Biochemist: Which surface does this minibinder cover on its target, a bacterial core-binding (CB) domain-containing protein?

Target: MLKDMNSETPFYEYYRQWVDVYKKGAIREATMSKYLMTQKWVEKLAPELKLCELSRTAYQQLLNDYAKEHERQTTLDFHHQLKRAIIDAVDEGMIGRDPTRKAIIKGKTPRTKKIKYLNQFELHTLIAHRPYPSVRHGTTKARAVSCPQKTNRL

Starting binder: MDPRAREMARVLERIDRLLFEIVLYDDMAHLDEAFDMQSILSRMYDHFVDNLDSDSEEIRRRKFEIFMEIARELLRLIELIRERHRRQQQQ

Folding the sequences together gives this model.
Amino acid sequence: MLKDMNSETPFYEYYRQWVDVYKKGAIREATMSKYLMTQKWVEKLAPELKLCELSRTAYQQLLNDYAKEHERQTTLDFHHQLKRAIIDAVDEGMIGRDPTRKAIIKGKTPRTKKIKYLNQFELHTLIAHRPYPSVRHGTTKARAVSCPQKTNRL
Amino acid sequence: MDPRAREMARVLERIDRLLFEIVLYDDMAHLDEAFDMQSILSRMYDHFVDNLDSDSEEIRRRKFEIFMEIARELLRLIELIRERHRRQQQQ
């Protein structure tokens, strides 16, 4: 599988090599950057965690530590990126059982600045998708009768 | 296609290349913020493209302006990260 890798290998080192072998050159730069960011965080949060020590509890603690500084969706993305490599380690016999099973995804409260940007953009989207679209040019609505079950205007 | 969609895509491609550069730096300062902002821009782009047929010209223009404002802010943040890295390499 990966050269010189076994159950005593630190997880961050296995993950780095896994990304290099299986993802580098095979995926778009935007996706590759996310894998590299994930690799940096695993090394930062758990530099001494070995593959043989990667139990369900140890994996959950890694996710919880990550979630202290990241929102739930970002933590979910982190989990999915790690799971891909961990499943390969299970298949290679470096980990006995999949430690990512039933992982609980947590996250910090979204930052105010991010909420501001999304709310402004989402507000404009809501205006564009009015519940009663003007068939043509800003015809006001309509009447109650214009709530038809009909779909045959095309 | 709306020419603004093409411009947004070009800006995102530039940002993605720059993020690929800075993610390789040892210093992780501000990387999470930069990646969060890229995620926001990517979602905005998808929304812009998905709603082109239903949006008025005024709404398309306003969405583009919001996107570009955030993109400029992210590019400034990326340049600060790059400058910090250059100073660290000179030590």

Structural biologist: Mainly two helical patches. One runs from target Glu29 to Trp41 and meets binder helix 1 and early helix 2. The other, from target Lys113 to Ala128, meets later helix 2 and helix 3. All structures and binding outcomes here are computed predictions, with no affinity measurements behind them.

Biochemist: What happens with E13R in helix 1 and R43N in helix 2?

Structural biologist: The predicted effect is positive, so this mutant becomes the running best. Position 13 has no stable target contact either way. Asn43 gives up the arginine's contact with target Leu118 and salt bridge to Glu122. Elsewhere, binder Leu24 replaces Phe20 against target Leu36, while Val23 and Ile66 reach target Ser33 and Gln120, respectively. These contacts don't clearly explain the gain.

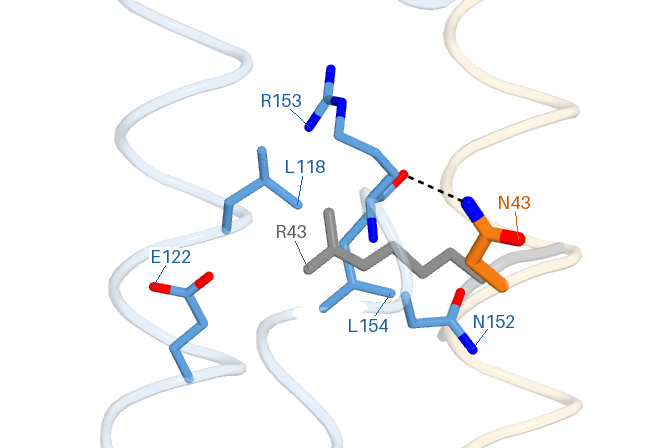
R43N, with the old side chain gray, the new one orange, and target residues including Leu118 and Glu122 blue. The close-ups each come from a single predicted structure, whose polar contacts are dashed; the discussion ignores those that don't recur across predictions.

Biochemist: Building on that, what about D32Y, D36W and S54H in helix 2?

Structural biologist: They are expected to reduce affinity. Binder Asp32 hydrogen-bonds to target Trp41 and His70; tyrosine loses those bonds and finds the Glu71 backbone. Trp36 lies against target Lys113 and Lys114, His54 makes no lasting contact, and the binder moves, separating Ile66 from target Gln120 and Phe121. The larger rings may not fit the original arrangement.

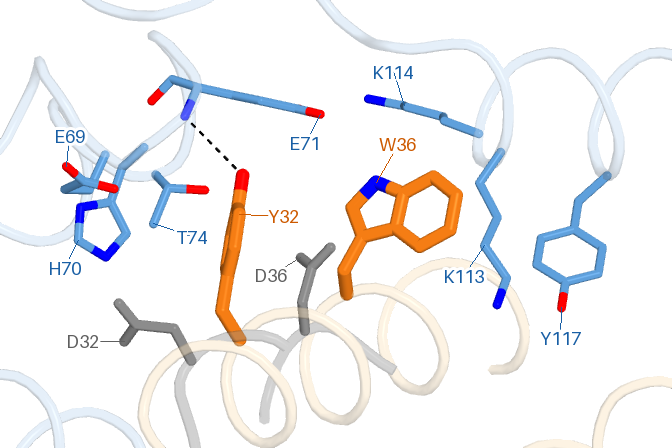
D32Y and D36W, with target His70, Glu71, Thr74, Lys113 and Lys114.

Biochemist: And I66N with E73S, in helix 3?

Structural biologist: The predicted effect is strongly negative. Asn66 loses isoleucine's contacts with target Gln120 and Phe121, and Ser73 keeps neither the salt bridge to target Lys113 nor the hydrogen bond to Tyr117. The binder repositions, and its Met44, His47 and Lys63 also leave Phe121. Both nonpolar cover and charge pairing probably suffer.

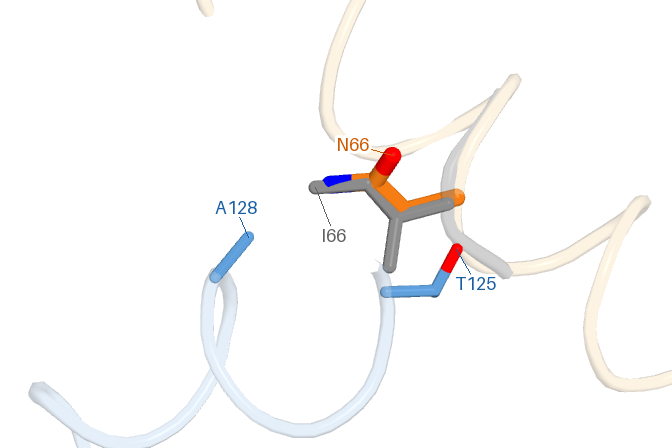
I66N, with the old binder overlaid on the new pose, and target Thr125 and Ala128.

Biochemist: How do D16L, N43R and I70V fare, one in each helix?

Structural biologist: Expected affinity falls sharply. Leu16 and Val70 preserve the contacts with target Ala30 and Tyr117, though the binder sits differently. The restored Arg43 touches target Leu118 again, but lies near Lys114 without its former salt bridge. Repulsion between those positive charges may contribute.

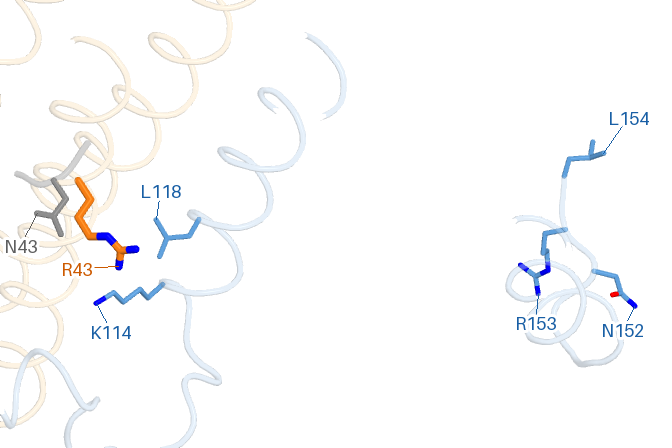
N43R, with target residues including Lys114 and Leu118.

Biochemist: What about F20L in helix 1 with D36F?

Structural biologist: This pair is expected to reduce affinity greatly. Binder Phe20 spans target Glu29 and Met32, whereas leucine here reaches only Glu29. Phe36 meets target Lys114, but the binder is displaced, and its Val23 and Leu24 lose target Ser33 and Leu36, respectively. A looser fit on that patch is a plausible cause.

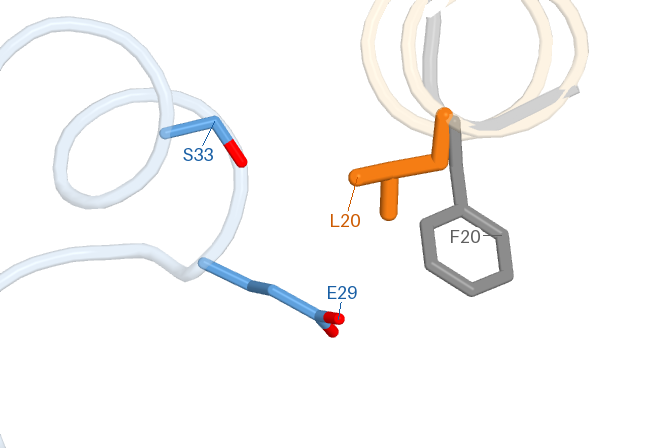
F20L, with the old binder superimposed on the new pose, and target Glu29 and Ser33.

Biochemist: Suppose we take M28A in helix 2 with E73Q?

Structural biologist: The prediction is strongly negative. The mutant cannot be placed reliably, so only the old contacts guide us. Binder Met28 rests against target Lys40 and Trp41, which alanine is probably too short to cover. Glutamine at 73 can still form hydrogen bonds but lacks the charge that pairs with target Lys113.

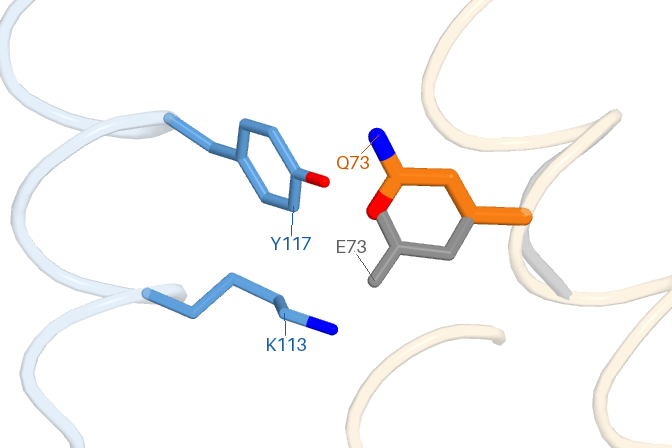
E73Q, with the mutant overlaid on the earlier pose, and target Lys113 and Tyr117.

Biochemist: And D16F with I40E in helix 2?

Structural biologist: A large loss of affinity is predicted. Phe16 still touches target Ala30, and Glu40 adds a salt bridge to the existing contact with target Lys114. Yet the binder moves and its Leu24 leaves target Leu36. The contacts explain little of so large a drop, and a new salt bridge guarantees nothing.

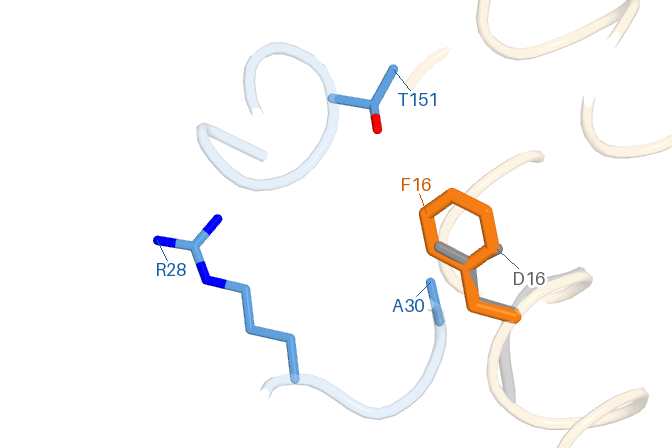
D16F, with target Arg28, Ala30 and Thr151.

Biochemist: What do L24Y, in the loop after helix 1, and I66G and E69D in helix 3 do?

Structural biologist: Their predicted effect is very negative. Tyr24 keeps target Leu36, but Gly66 loses target Gln120 and Phe121, and Asp69 loses a faint contact with target Tyr117. The binder resettles, gaining contacts elsewhere while its Lys63 leaves Phe121. Glycine offers no side chain for packing and may also destabilize the helix.

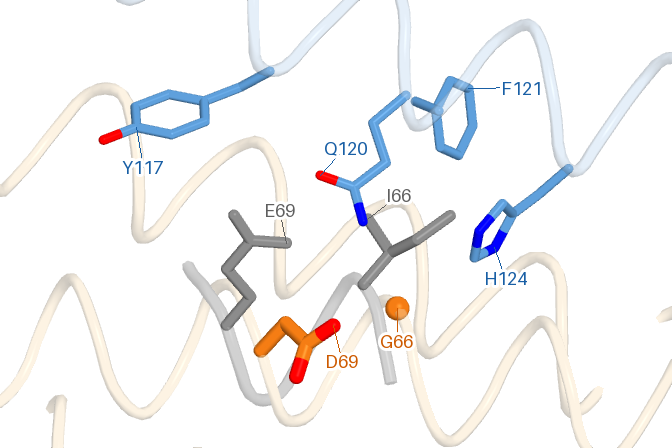
I66G and E69D, with target Tyr117, Gln120, Phe121 and His124.

Biochemist: How about D16N, F20L and I40H?

Structural biologist: Together they are expected to reduce affinity. Asn16 retains target Ala30, Leu20 now meets target Glu29, Met32 and Ser33, and His40 hydrogen-bonds to target Lys114 while reaching Tyr117. In the altered placement, binder Ile66 loses target Gln120. Contacts are mostly gained, so they don't account for the decline.

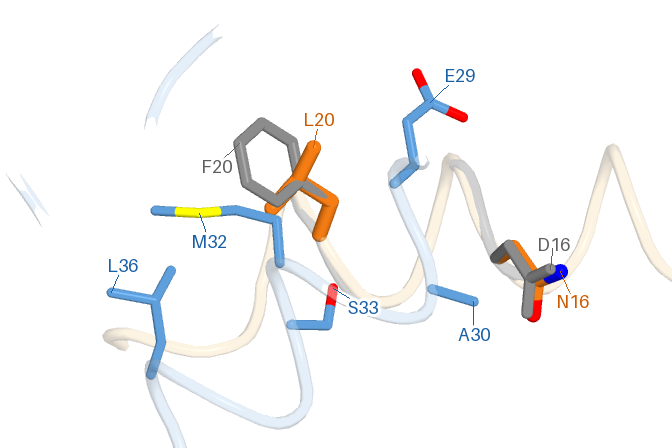
F20L and D16N, with the old binder overlaid on the new pose, and target Glu29, Ala30, Met32 and Ser33.

Biochemist: And F20K, with I59D and K63N in helix 3?

Structural biologist: Predicted affinity drops steeply, and no dependable bound arrangement emerges. In the running best, Phe20 covers target Glu29 and Met32, Ile59 touches target Ala128, and Lys63 lies along target Phe121 and Thr125. Charging two nonpolar positions and shortening the lysine could weaken both patches at once.

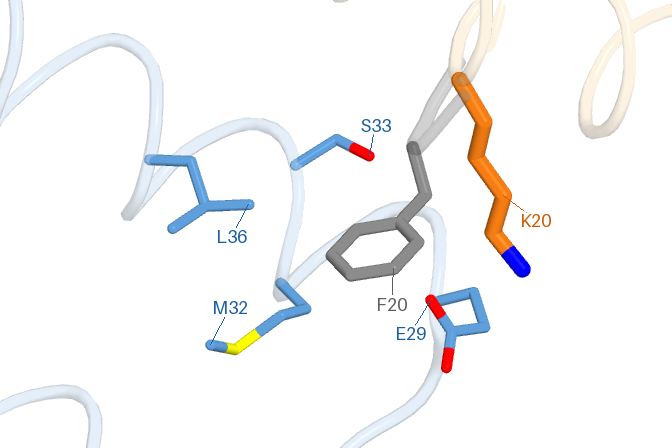
F20K, with target Glu29, Met32, Ser33 and Leu36.

Biochemist: What comes of D16E, M28A and K63R?

Structural biologist: A strongly negative predicted effect. Glu16 keeps target Ala30, and Arg63 keeps target Phe121 and Thr125, adding a hydrogen bond to the latter. Ala28, however, loses target Lys40 and Trp41, and the binder changes position. Both mutants containing M28A fare badly, which suggests the methionine matters, although neither isolates it.

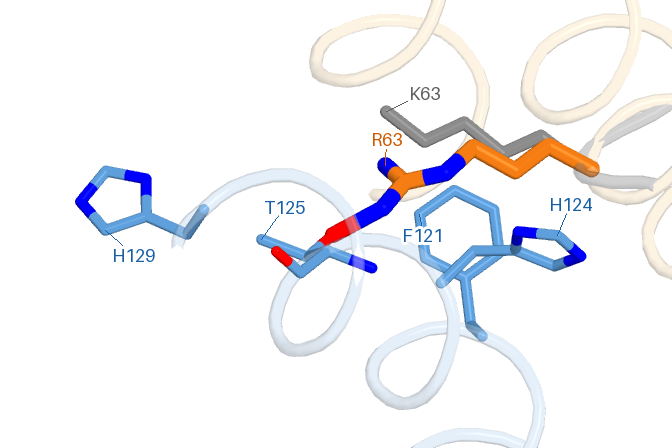
K63R, with target Phe121, His124, Thr125 and His129.

Biochemist: What about V23K in helix 1, E33Q in helix 2, and E73I?

Structural biologist: They are expected to reduce affinity severely, and the mutant's placement is uncertain. Binder Val23 sits among target Ser33, Leu36 and Met37, a largely nonpolar site that probably suits lysine poorly. Glu33 only grazes target Arg111 and Lys113, but isoleucine at 73 cannot reproduce glutamate's bonds to target Lys113 and Tyr117.

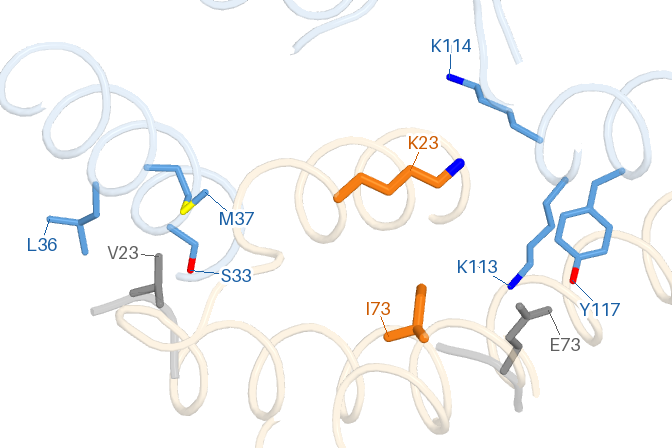
V23K and E73I, with the mutant superimposed on the earlier pose, and target Leu36, Met37, Lys113 and Tyr117.

Biochemist: And D32V with E73L?

Structural biologist: The effect is predicted to be strongly negative. Val32 still touches target Trp41 but loses the hydrogen bonds to it and His70, while Leu73 holds no target residue. The binder shifts, taking its Leu24 off target Leu36. Both acids seem to supply polar interactions that hydrocarbon side chains cannot replace.

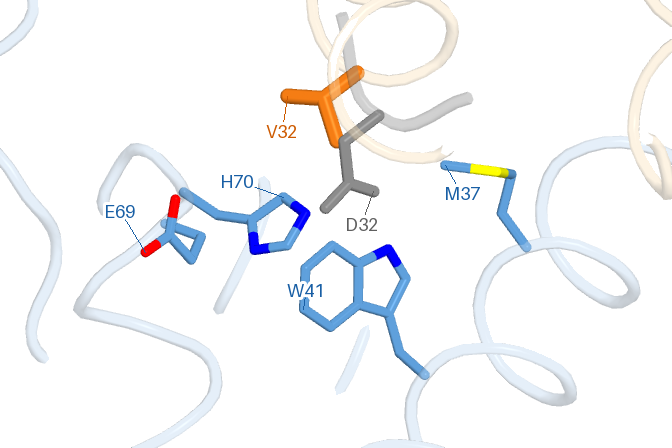
D32V, with target Met37, Trp41, Glu69 and His70.

Biochemist: What happens with L24M, plus I40M and H47L in helix 2?

Structural biologist: These are expected to enhance affinity, and the mutant becomes the running best. Met24 keeps target Leu36 and adds Lys40. Met40 extends from target Lys114 to Tyr117 and Leu118, Leu47 takes over histidine's contact with target Phe121, and binder Met44 gains Tyr117. Flexible nonpolar chains plausibly fill out the existing interface, though no single substitution can be credited.

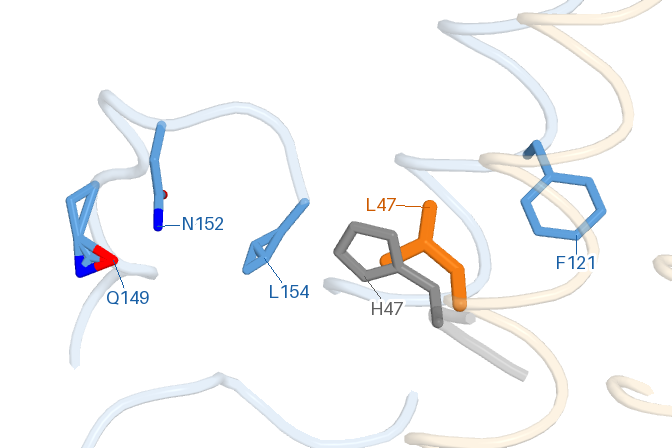
H47L, with target residues including Phe121.

Biochemist: From there, what about F20R, E33W and S54T?

Structural biologist: The predicted effect is negative. Arg20 leaves target Glu29, keeps Met32 and adds Ser33 and Leu36, while binder Val23 loses Ser33 and Met24 loses Leu36 and Lys40. Trp33 trades a salt bridge with target Arg111 for packing against it, Lys113 and Lys114. Thr54 stays peripheral. The arginine may be displacing its neighbours.

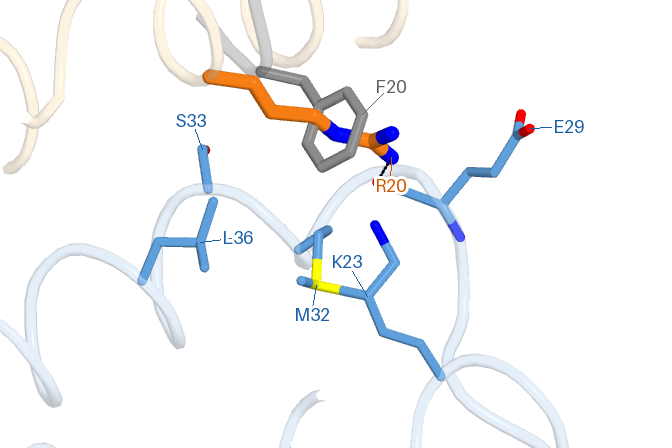
F20R, with target Glu29, Met32, Ser33 and Leu36.

Biochemist: And F20R with N51S in helix 2 and E69W?

Structural biologist: That combination is expected to reduce affinity greatly. Arg20 makes the same exchange, with the same losses at binder Val23 and Met24. Ser51 drops a hydrogen bond to target His129, Trp69 replaces one to target Tyr117 with packing, and the binder moves. Those missing bonds may deepen the loss.

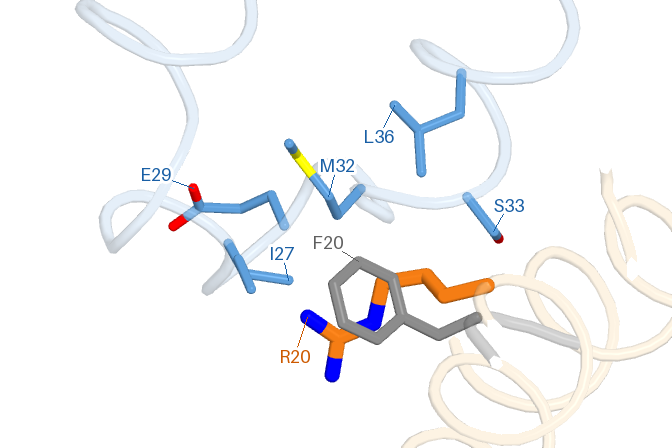
F20R, with target Ile27, Glu29, Met32, Ser33 and Leu36.

Biochemist: Which design is best overall?

Structural biologist: The one carrying E13R, L24M, I40M, R43N and H47L, which is predicted to bind far better than the start.

Final binder: MDPRAREMARVLRRIDRLLFEIVMYDDMAHLDEAFDMQSMLSNMYDLFVDNLDSDSEEIRRRKFEIFMEIARELLRLIELIRERHRRQQQQ

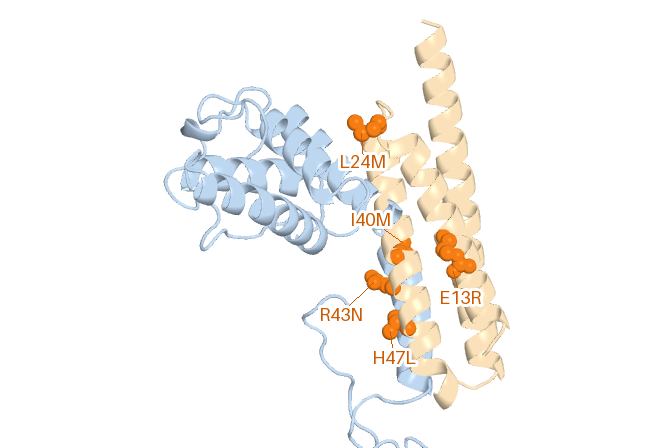
The final complex, with the target pale blue, the binder pale orange, and side chains that differ from the start as orange spheres.

Biochemist: So what does this target want from a binder?

Structural biologist: The predictions favor nonpolar cover on both patches, although grouped substitutions make each position's role an inference. On one, binder Phe20, Val23, Met24, Met28, Leu31 and Phe35 cover target Met32, Leu36, Met37, Lys40 and Trp41. On the other, binder Met40, Met44, Leu47, Ile66, Ile70 and the long chain of Lys63 cover target Tyr117, Leu118 and Phe121.

They also favor well-placed acids: binder Asp32 for target Trp41 and His70, and binder Glu73 for target Lys113 and Tyr117. Polar side chains at binder positions 33, 51 and 69 appear to add support. The predictions argue against removing those acids, putting positive charge at binder 20 or 23, shrinking 28 or 66, placing aromatic rings at 36, or gaining new contacts at the price of moving the binder off its established ones.